Fitting a minibinder to SecB

A phenylalanine on one helix of the Lactococcus preprotein translocase subunit SecB lies close to the protein's first strand. Our starting minibinder touches both, pairing a strand of its own with the target's and laying a helix alongside. Every structure and binding outcome here is a computational prediction, not a measurement.

Target sequence: MATLKFKNYFIESFSFRENNNFDIESENLDVDFNPKAVVNIIEDADMAAVLLSCTLGDESKIDCPFTGEVSLTGIFEIEYDKSDNEDVKLANDFLSQNSITILFPYLRSFIADMTLRTNKFPAFILQPFNVVEMVKDKDSVTVRRLKK

Starting binder: QETFSGGVVVEEISDVRPSENIRTRTFLFRDKDGRPLRELTIKFVDVDGRIPHSIELKAKAIKKDDDATKALNELLFQLL

Predicted structure:
Amino acid sequence: MATLKFKNYFIESFSFRENNNFDIESENLDVDFNPKAVVNIIEDADMAAVLLSCTLGDESKIDCPFTGEVSLTGIFEIEYDKSDNEDVKLANDFLSQNSITILFPYLRSFIADMTLRTNKFPAFILQPFNVVEMVKDKDSVTVRRLKK
Amino acid sequence: QETFSGGVVVEEISDVRPSENIRTRTFLFRDKDGRPLRELTIKFVDVDGRIPHSIELKAKAIKKDDDATKALNELLFQLL
Repeated sequence: MATLKFKNYFIESFSFRENNNFDIESENLDVDFNPKAVVNIIEDADMAAVLLSCTLGDESKIDCPFTGEVSLTGIFEIEYDKSDNEDVKLANDFLSQNSITILFPYLRSFIADMTLRTNKFPAFILQPFNVVEMVKDKDSVTVRRLKK
Repeated sequence: QETFSGGVVVEEISDVRPSENIRTRTFLFRDKDGRPLRELTIKFVDVDGRIPHSIELKAKAIKKDDDATKALNELLFQLL
């Protein structure tokens, strides 16, 4: 049996900038979403730190109202039988995939809050993307094993 | 009961609140032939006055299946 515990998250950094090329008459807004993830596994402590980050928008596009960046880190505990190959596979899947899915609602909520607080745009709410498939398709997940 | 990637069928077999701050949901994953693949328990724990809420995933593999991993993530995405 493998167990993943989400303990906490915190925002590492964020930025927001209006796009000067934005055409206010644009009917369909286009804010690109480019996620990536870094999974830092601390095997001696049965812990992991998952950095989920993204860039938002492209300032060269006239239908893009803003650009931005957000990085957050989730703190997880992982428990599994290291001698059981099925548990090892479950734990790796938890850390490289399900951790990102757990963090995505917090990223989505922060982006909505950040954009709403500008008082210039409606809250920008990310679509319910399959973020795990997005980062896998772009080879944008890095897994690091730390020996502490 | 819902069908996910690879024809994996997921059934919620319990949804309980053992206390005011805890909700525990258990799911059974089956292949397209009805054979059990995986059991998943999701525990939501309200961390008094804290954001985010605490989440715990417990999984037991019954039979190896790569589609079960994908289906688990799809289910989790729907729940969160």

That phenylalanine is the target's Phe94. Mutations are always in the binder, and the residues they contact are the target's. Each variant is compared with the template, the best design so far.

We begin with isoleucine 51 to leucine, glutamate 56 to lysine and asparagine 73 to aspartate. The loop isoleucine has no steady contact, the strand glutamate touches the target's Thr3 and Lys5, and the helix asparagine hydrogen-bonds to Asn98 and Thr101. This variant is a keeper, predicted to bind better, and becomes the template. The binder's Leu51 now reaches Pro105 and Tyr106, Lys56 retains Thr3, and Asp73 keeps both hydrogen bonds. The added hydrophobic contact may help, though the three mutations share the credit.

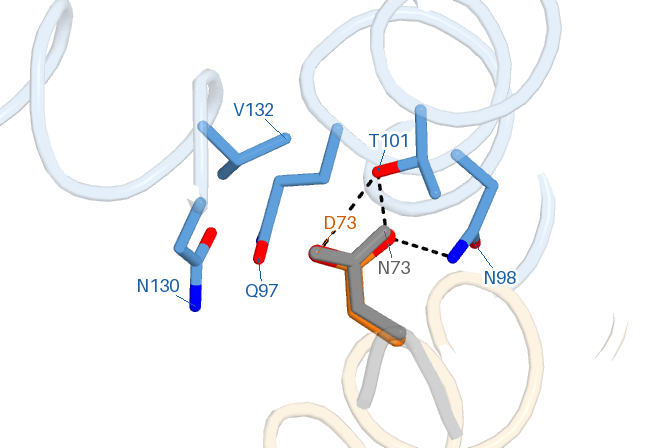
Asparagine 73 to aspartate near the target's Asn98 and Thr101, with old side chain gray, new orange and target residues blue. In every panel, a dashed line is a polar contact in that particular model; only those that persist from model to model count as bonds in the text.

Next come arginine 38 to tryptophan and leucine 57 to phenylalanine, both on strands. The arginine rests on the target's Leu90, the leucine among Leu4, Phe94, Asn98 and Ile102. The pair produces much looser predicted binding. Both new rings touch Phe94, but position 57 loses Asn98 and the binder's Ile55 loses Ile102, suggesting that extra bulk disturbs a close fit.

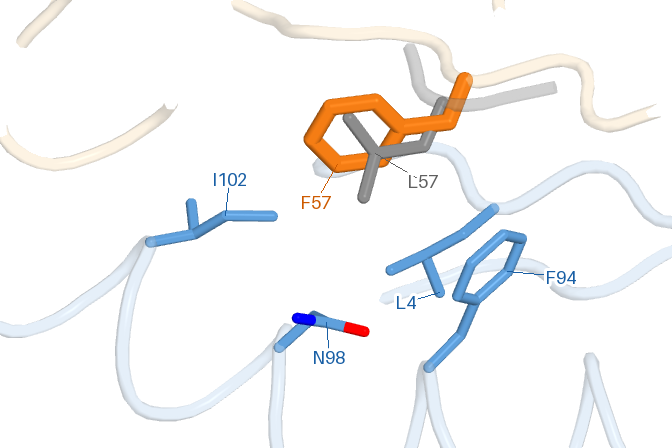
Leucine 57 to phenylalanine among the target's Leu4, Phe94 and Ile102.

Another variant changes leucine 51 to phenylalanine and isoleucine 55 to methionine. The leucine touches the target's Pro105 and Tyr106, the strand isoleucine Phe6 and Ile102. The computed outcome is a decline. Methionine preserves its contacts, but the phenylalanine finds no steady partner and the binder's Pro52 loses its backbone hydrogen bond to Tyr106, so the loop is the likelier problem.

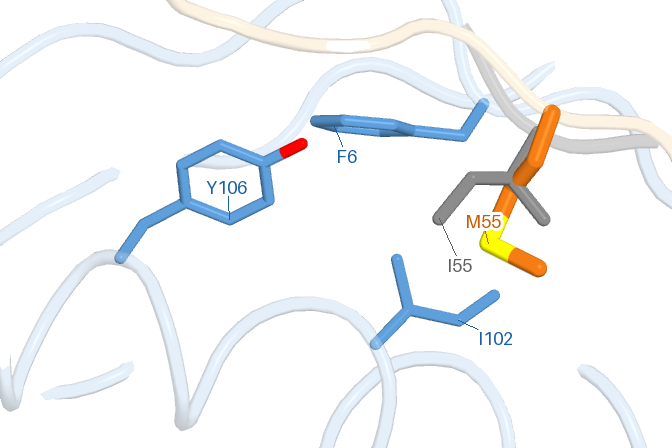
Isoleucine 55 to methionine beside the target's Phe6 and Ile102.

Now take proline 52 to leucine, lysine 60 to arginine and aspartate 73 to tryptophan. These residues respectively meet the target's Tyr106, Met1, and Asn98 with Thr101. This binder is a far weaker predicted hit, with no reliable placement on the target. Losing proline's rigidity or forcing a large ring into a small polar site could each be responsible.

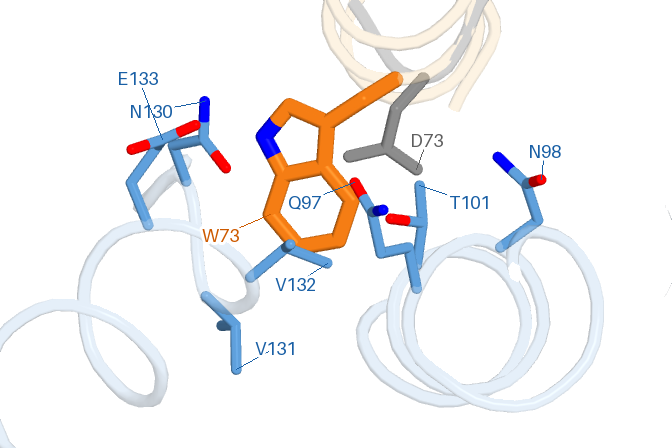
Aspartate 73 to tryptophan, overlaid on the template's pose near the target's Asn98 and Thr101.

On the binder's helix, we try aspartate 66 to glutamate and leucine 72 to alanine. The aspartate forms a salt bridge with the target's Lys89, while the leucine only grazes Asn98. This one is dropped, as it is expected to bind worse. The longer glutamate makes no steady contact, and alanine may give the helix less support.

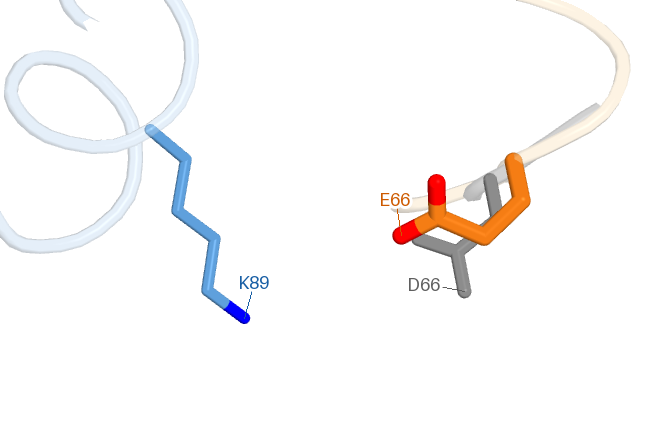
Aspartate 66 to glutamate near the target's Lys89.

Leucine 51 to asparagine comes paired with histidine 53 to phenylalanine. The leucine lies on the target's Pro105 and Tyr106, and the strand histidine brushes Phe6 and Lys7. Modelled binding is much looser. The binder adopts a different pose, with Phe53 on the target's Tyr9 and Asn51 lacking a steady partner. A polar amide is probably a poor substitute against those two rings.

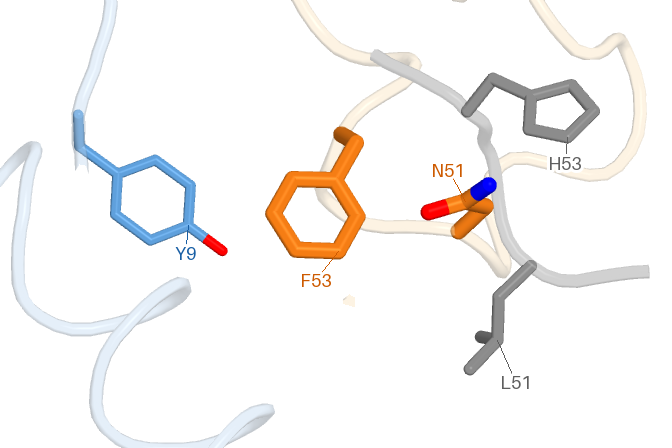
Leucine 51 to asparagine and histidine 53 to phenylalanine near the target's Tyr9, with the template overlaid on the variant's pose.

The next mutations are proline 52 to arginine, isoleucine 55 to threonine and alanine 59 to histidine. The proline bonds to the target's Tyr106, while the other two pair backbones with Phe6 and Ala2, the alanine also touching Leu90 and Phe94. The prediction is a steep decline. The pose shifts and all three backbone bonds disappear, though histidine still touches Phe94. The strand may not seat with a bulky residue at 59 and a smaller, polar one at 55.

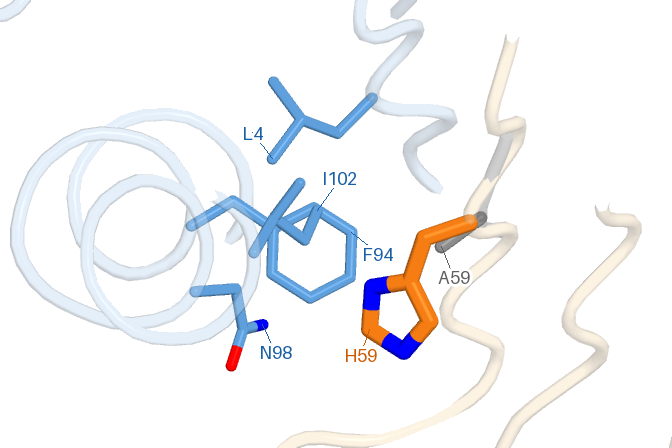
Alanine 59 to histidine near the target's Phe94, with the template overlaid on the variant's pose.

Consider histidine 53 to aspartate, lysine 70 to alanine and leucine 80 to tryptophan. The first two skim the target, at Phe6 and Lys7 and at Glu133, while the terminal leucine touches Ile102. The result is a weaker computed hit. Tryptophan keeps Ile102 and adds Pro105, and the other two remain peripheral, so the contacts do not explain the loss.

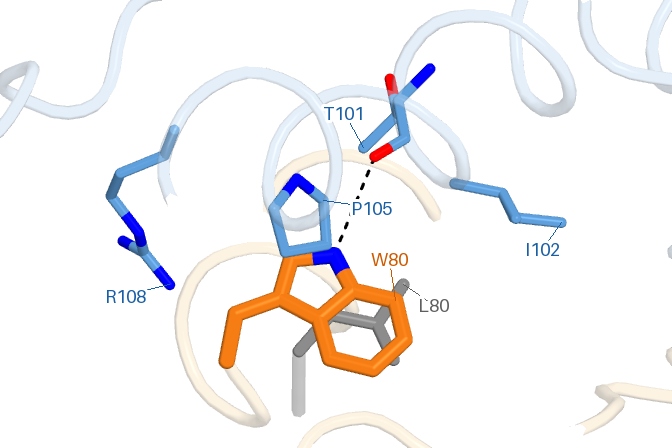
Leucine 80 to tryptophan beside the target's Ile102 and Pro105.

Serine 54 to methionine and lysine 64 to methionine alter two light contacts, on the strand near the target's Phe6 and in a loop near Glu86 and Lys89. This variant is dropped, with far worse predicted binding. The binder's Met54 reaches Tyr106 and Met64 spreads across Leu90, Asp93, Phe94 and Gln97, but the pose shifts, separating Leu57 from the target's Leu4. The new hydrophobic contacts seem to come at the expense of established ones.

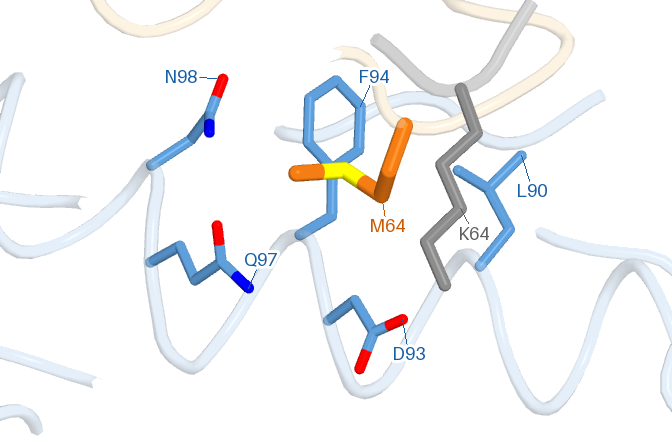
Lysine 64 to methionine near the target's Leu90, Asp93, Phe94 and Gln97, with the template overlaid on the variant's pose.

Lysine 56 to arginine and leucine 57 to isoleucine are conservative swaps, at residues touching the target's Thr3 and the pocket of Leu4, Phe94, Asn98 and Ile102. They produce looser binding in the model. Arginine keeps Thr3, but the binder's Ile57 and Ile55 both lose Ile102. As the phenylalanine variant also suggested, this pocket may prefer leucine's particular shape.

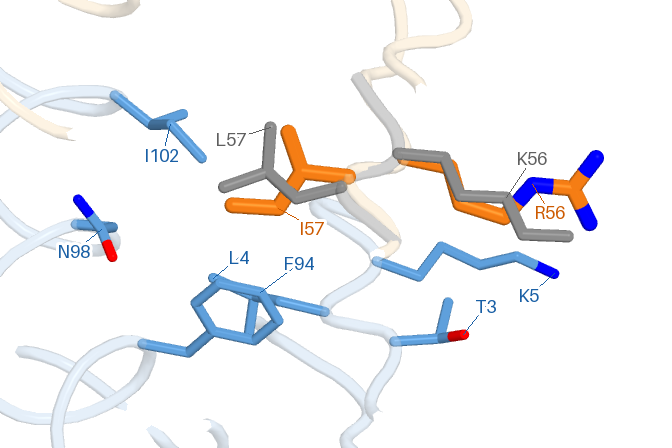
Leucine 57 to isoleucine and lysine 56 to arginine near the target's Thr3, Leu4, Phe94 and Ile102.

At opposite ends of the pairing strand, we make histidine 53 to glutamate and alanine 61 to methionine. The histidine brushes the target's Phe6 and Lys7, and the alanine touches Leu90. The predicted outcome is an improvement, making this the new template. Glutamate stays peripheral, while methionine extends across Glu86, Lys89 and Leu90. Its flexible chain plausibly covers more of that helix, though it is not tested alone. The binder's Asp66 loses its salt bridge to Lys89, so that bond appears dispensable.

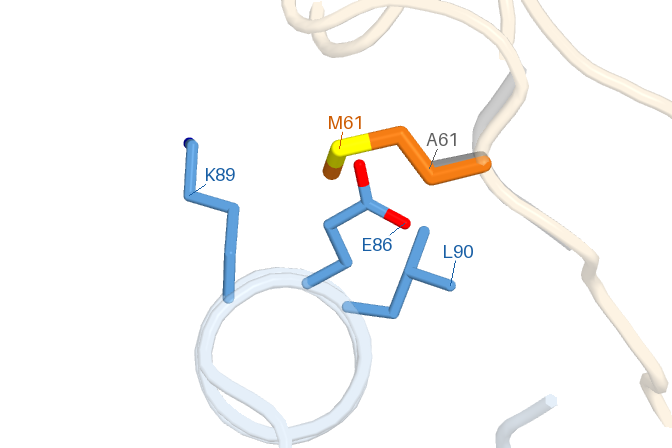
Alanine 61 to methionine beside the target's Glu86, Lys89 and Leu90.

We then try leucine 51 to glutamate, threonine 69 to histidine and phenylalanine 77 to serine. The leucine covers the target's Pro105 and Tyr106, the helix threonine hydrogen-bonds to Asp93, and the helix phenylalanine nestles among Thr101, Phe104, Pro128 and Phe129. This is a far weaker predicted hit, without a dependable pose. Stripping two hydrophobic anchors at once is a likely cause.

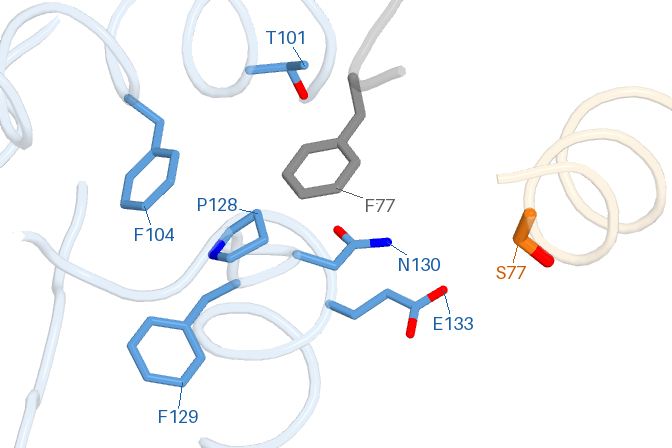
Phenylalanine 77 to serine, overlaid on the template's pose near the target's Phe104, Pro128 and Phe129.

Another combination is isoleucine 55 to phenylalanine, lysine 56 to proline and threonine 69 to isoleucine, at residues meeting the target's Phe6 and Ile102, Thr3, and Asp93 respectively. It is dropped, being expected to bind far worse. The binder sits differently, with both strand residues only grazing Phe6 and Ile69 against Gln97 and Val132. Proline may disrupt the strand, and isoleucine cannot supply threonine's hydrogen bond.

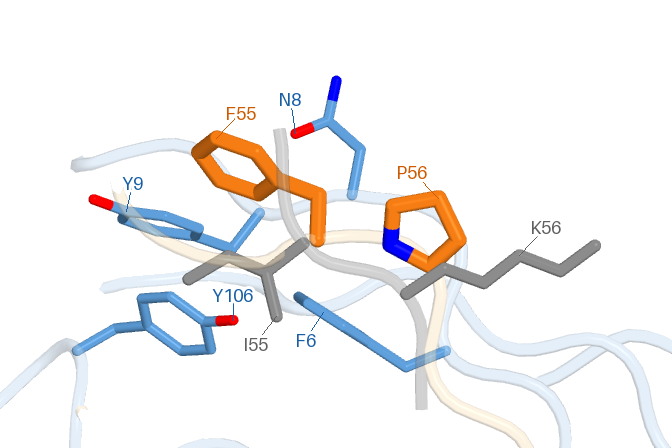
Isoleucine 55 to phenylalanine and lysine 56 to proline near the target's Phe6 and Tyr106, with the template overlaid on the variant's pose.

Next are leucine 51 to lysine, lysine 64 to leucine and leucine 76 to tyrosine. These touch the target's Pro105 and Tyr106, Lys89, and, from the binder's helix, Asn98, Thr101 and Ile102. Computed binding is much looser, and no convincing pose emerges. A charge at 51 or crowding at 76 could be to blame.

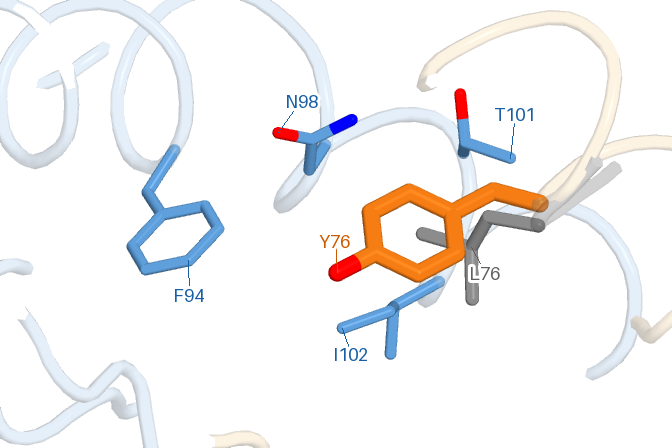
Leucine 76 to tyrosine, overlaid on the template's pose near the target's Asn98, Thr101 and Ile102.

Back on the strand, isoleucine 55 to glutamine and lysine 56 to leucine replace residues touching the target's Phe6 and Ile102, and Thr3. The modelled outcome is a decline. Leucine retains Thr3, while glutamine keeps the backbone bond to Phe6 but loses both packing contacts. Strand pairing apparently benefits from a hydrophobic side chain here.

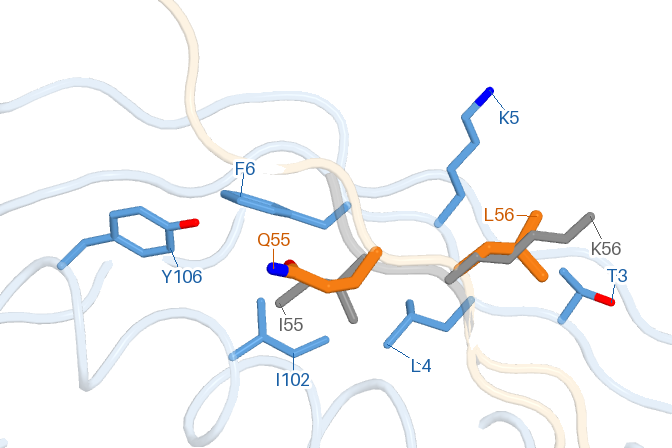
Isoleucine 55 to glutamine and lysine 56 to leucine near the target's Thr3, Phe6 and Ile102.

Arginine 38 to leucine, leucine 51 to isoleucine and methionine 61 to alanine make up another variant. The arginine touches the target's Leu90, close to the like-charged Lys89, the leucine covers Pro105 and Tyr106, and the methionine spans Glu86, Lys89 and Leu90. It is a far weaker predicted hit. In a shifted pose, the binder's Leu38 and Ala61 reach Phe94, but Ile51 has no steady contact and Thr69 leaves Asp93. Undoing two inherited mutations probably outweighs any relief from charge repulsion.

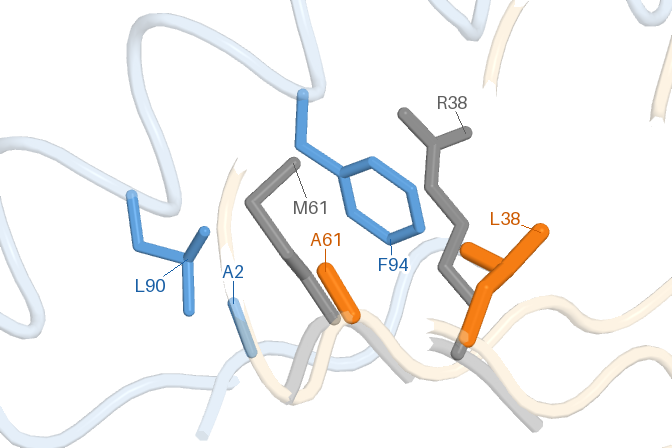
Methionine 61 to alanine and arginine 38 to leucine near the target's Leu90 and Phe94, with the template overlaid on the variant's pose.

The best design carries Leu51, Glu53, Lys56, Met61 and Asp73. It has a confidently modelled interface and is predicted to bind far better than the start.

Final binder: QETFSGGVVVEEISDVRPSENIRTRTFLFRDKDGRPLRELTIKFVDVDGRLPESIKLKAKMIKKDDDATKALDELLFQLL

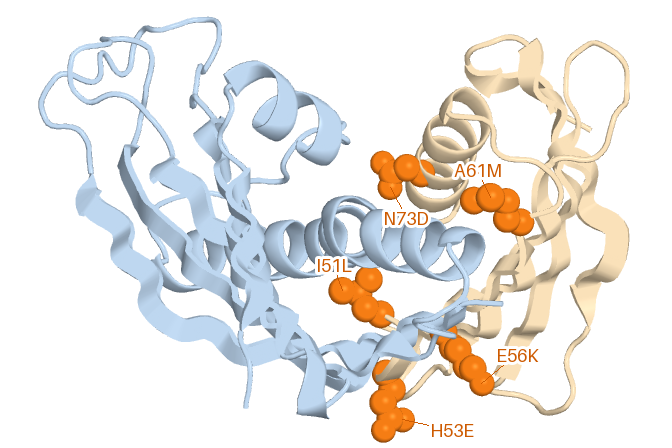
The final complex, with the target pale blue, the binder pale orange and the changed side chains as orange spheres.

The predictions favor a binder strand whose positions 55, 57 and 59 pair with the backbones of the target's Phe6, Leu4 and Ala2, carrying isoleucine, leucine and a small alanine respectively. At its ends, they favor Leu51 against the target's Pro105 and Tyr106, a rigid Pro52, and a long, flexible Met61 over Leu90. On the binder's helix, they favor compact polar residues at 69 and 73, bonding to the target's Asp93, Asn98 and Thr101, with Leu76 against Ile102 and aromatic Phe77 against Phe104 and Phe129.

Since mutations came in groups, these preferences are inferences. The predictions argue against large rings in snug sites, polar replacements for hydrophobic anchors, proline within the pairing strand, and extra contacts that pull that strand out of place.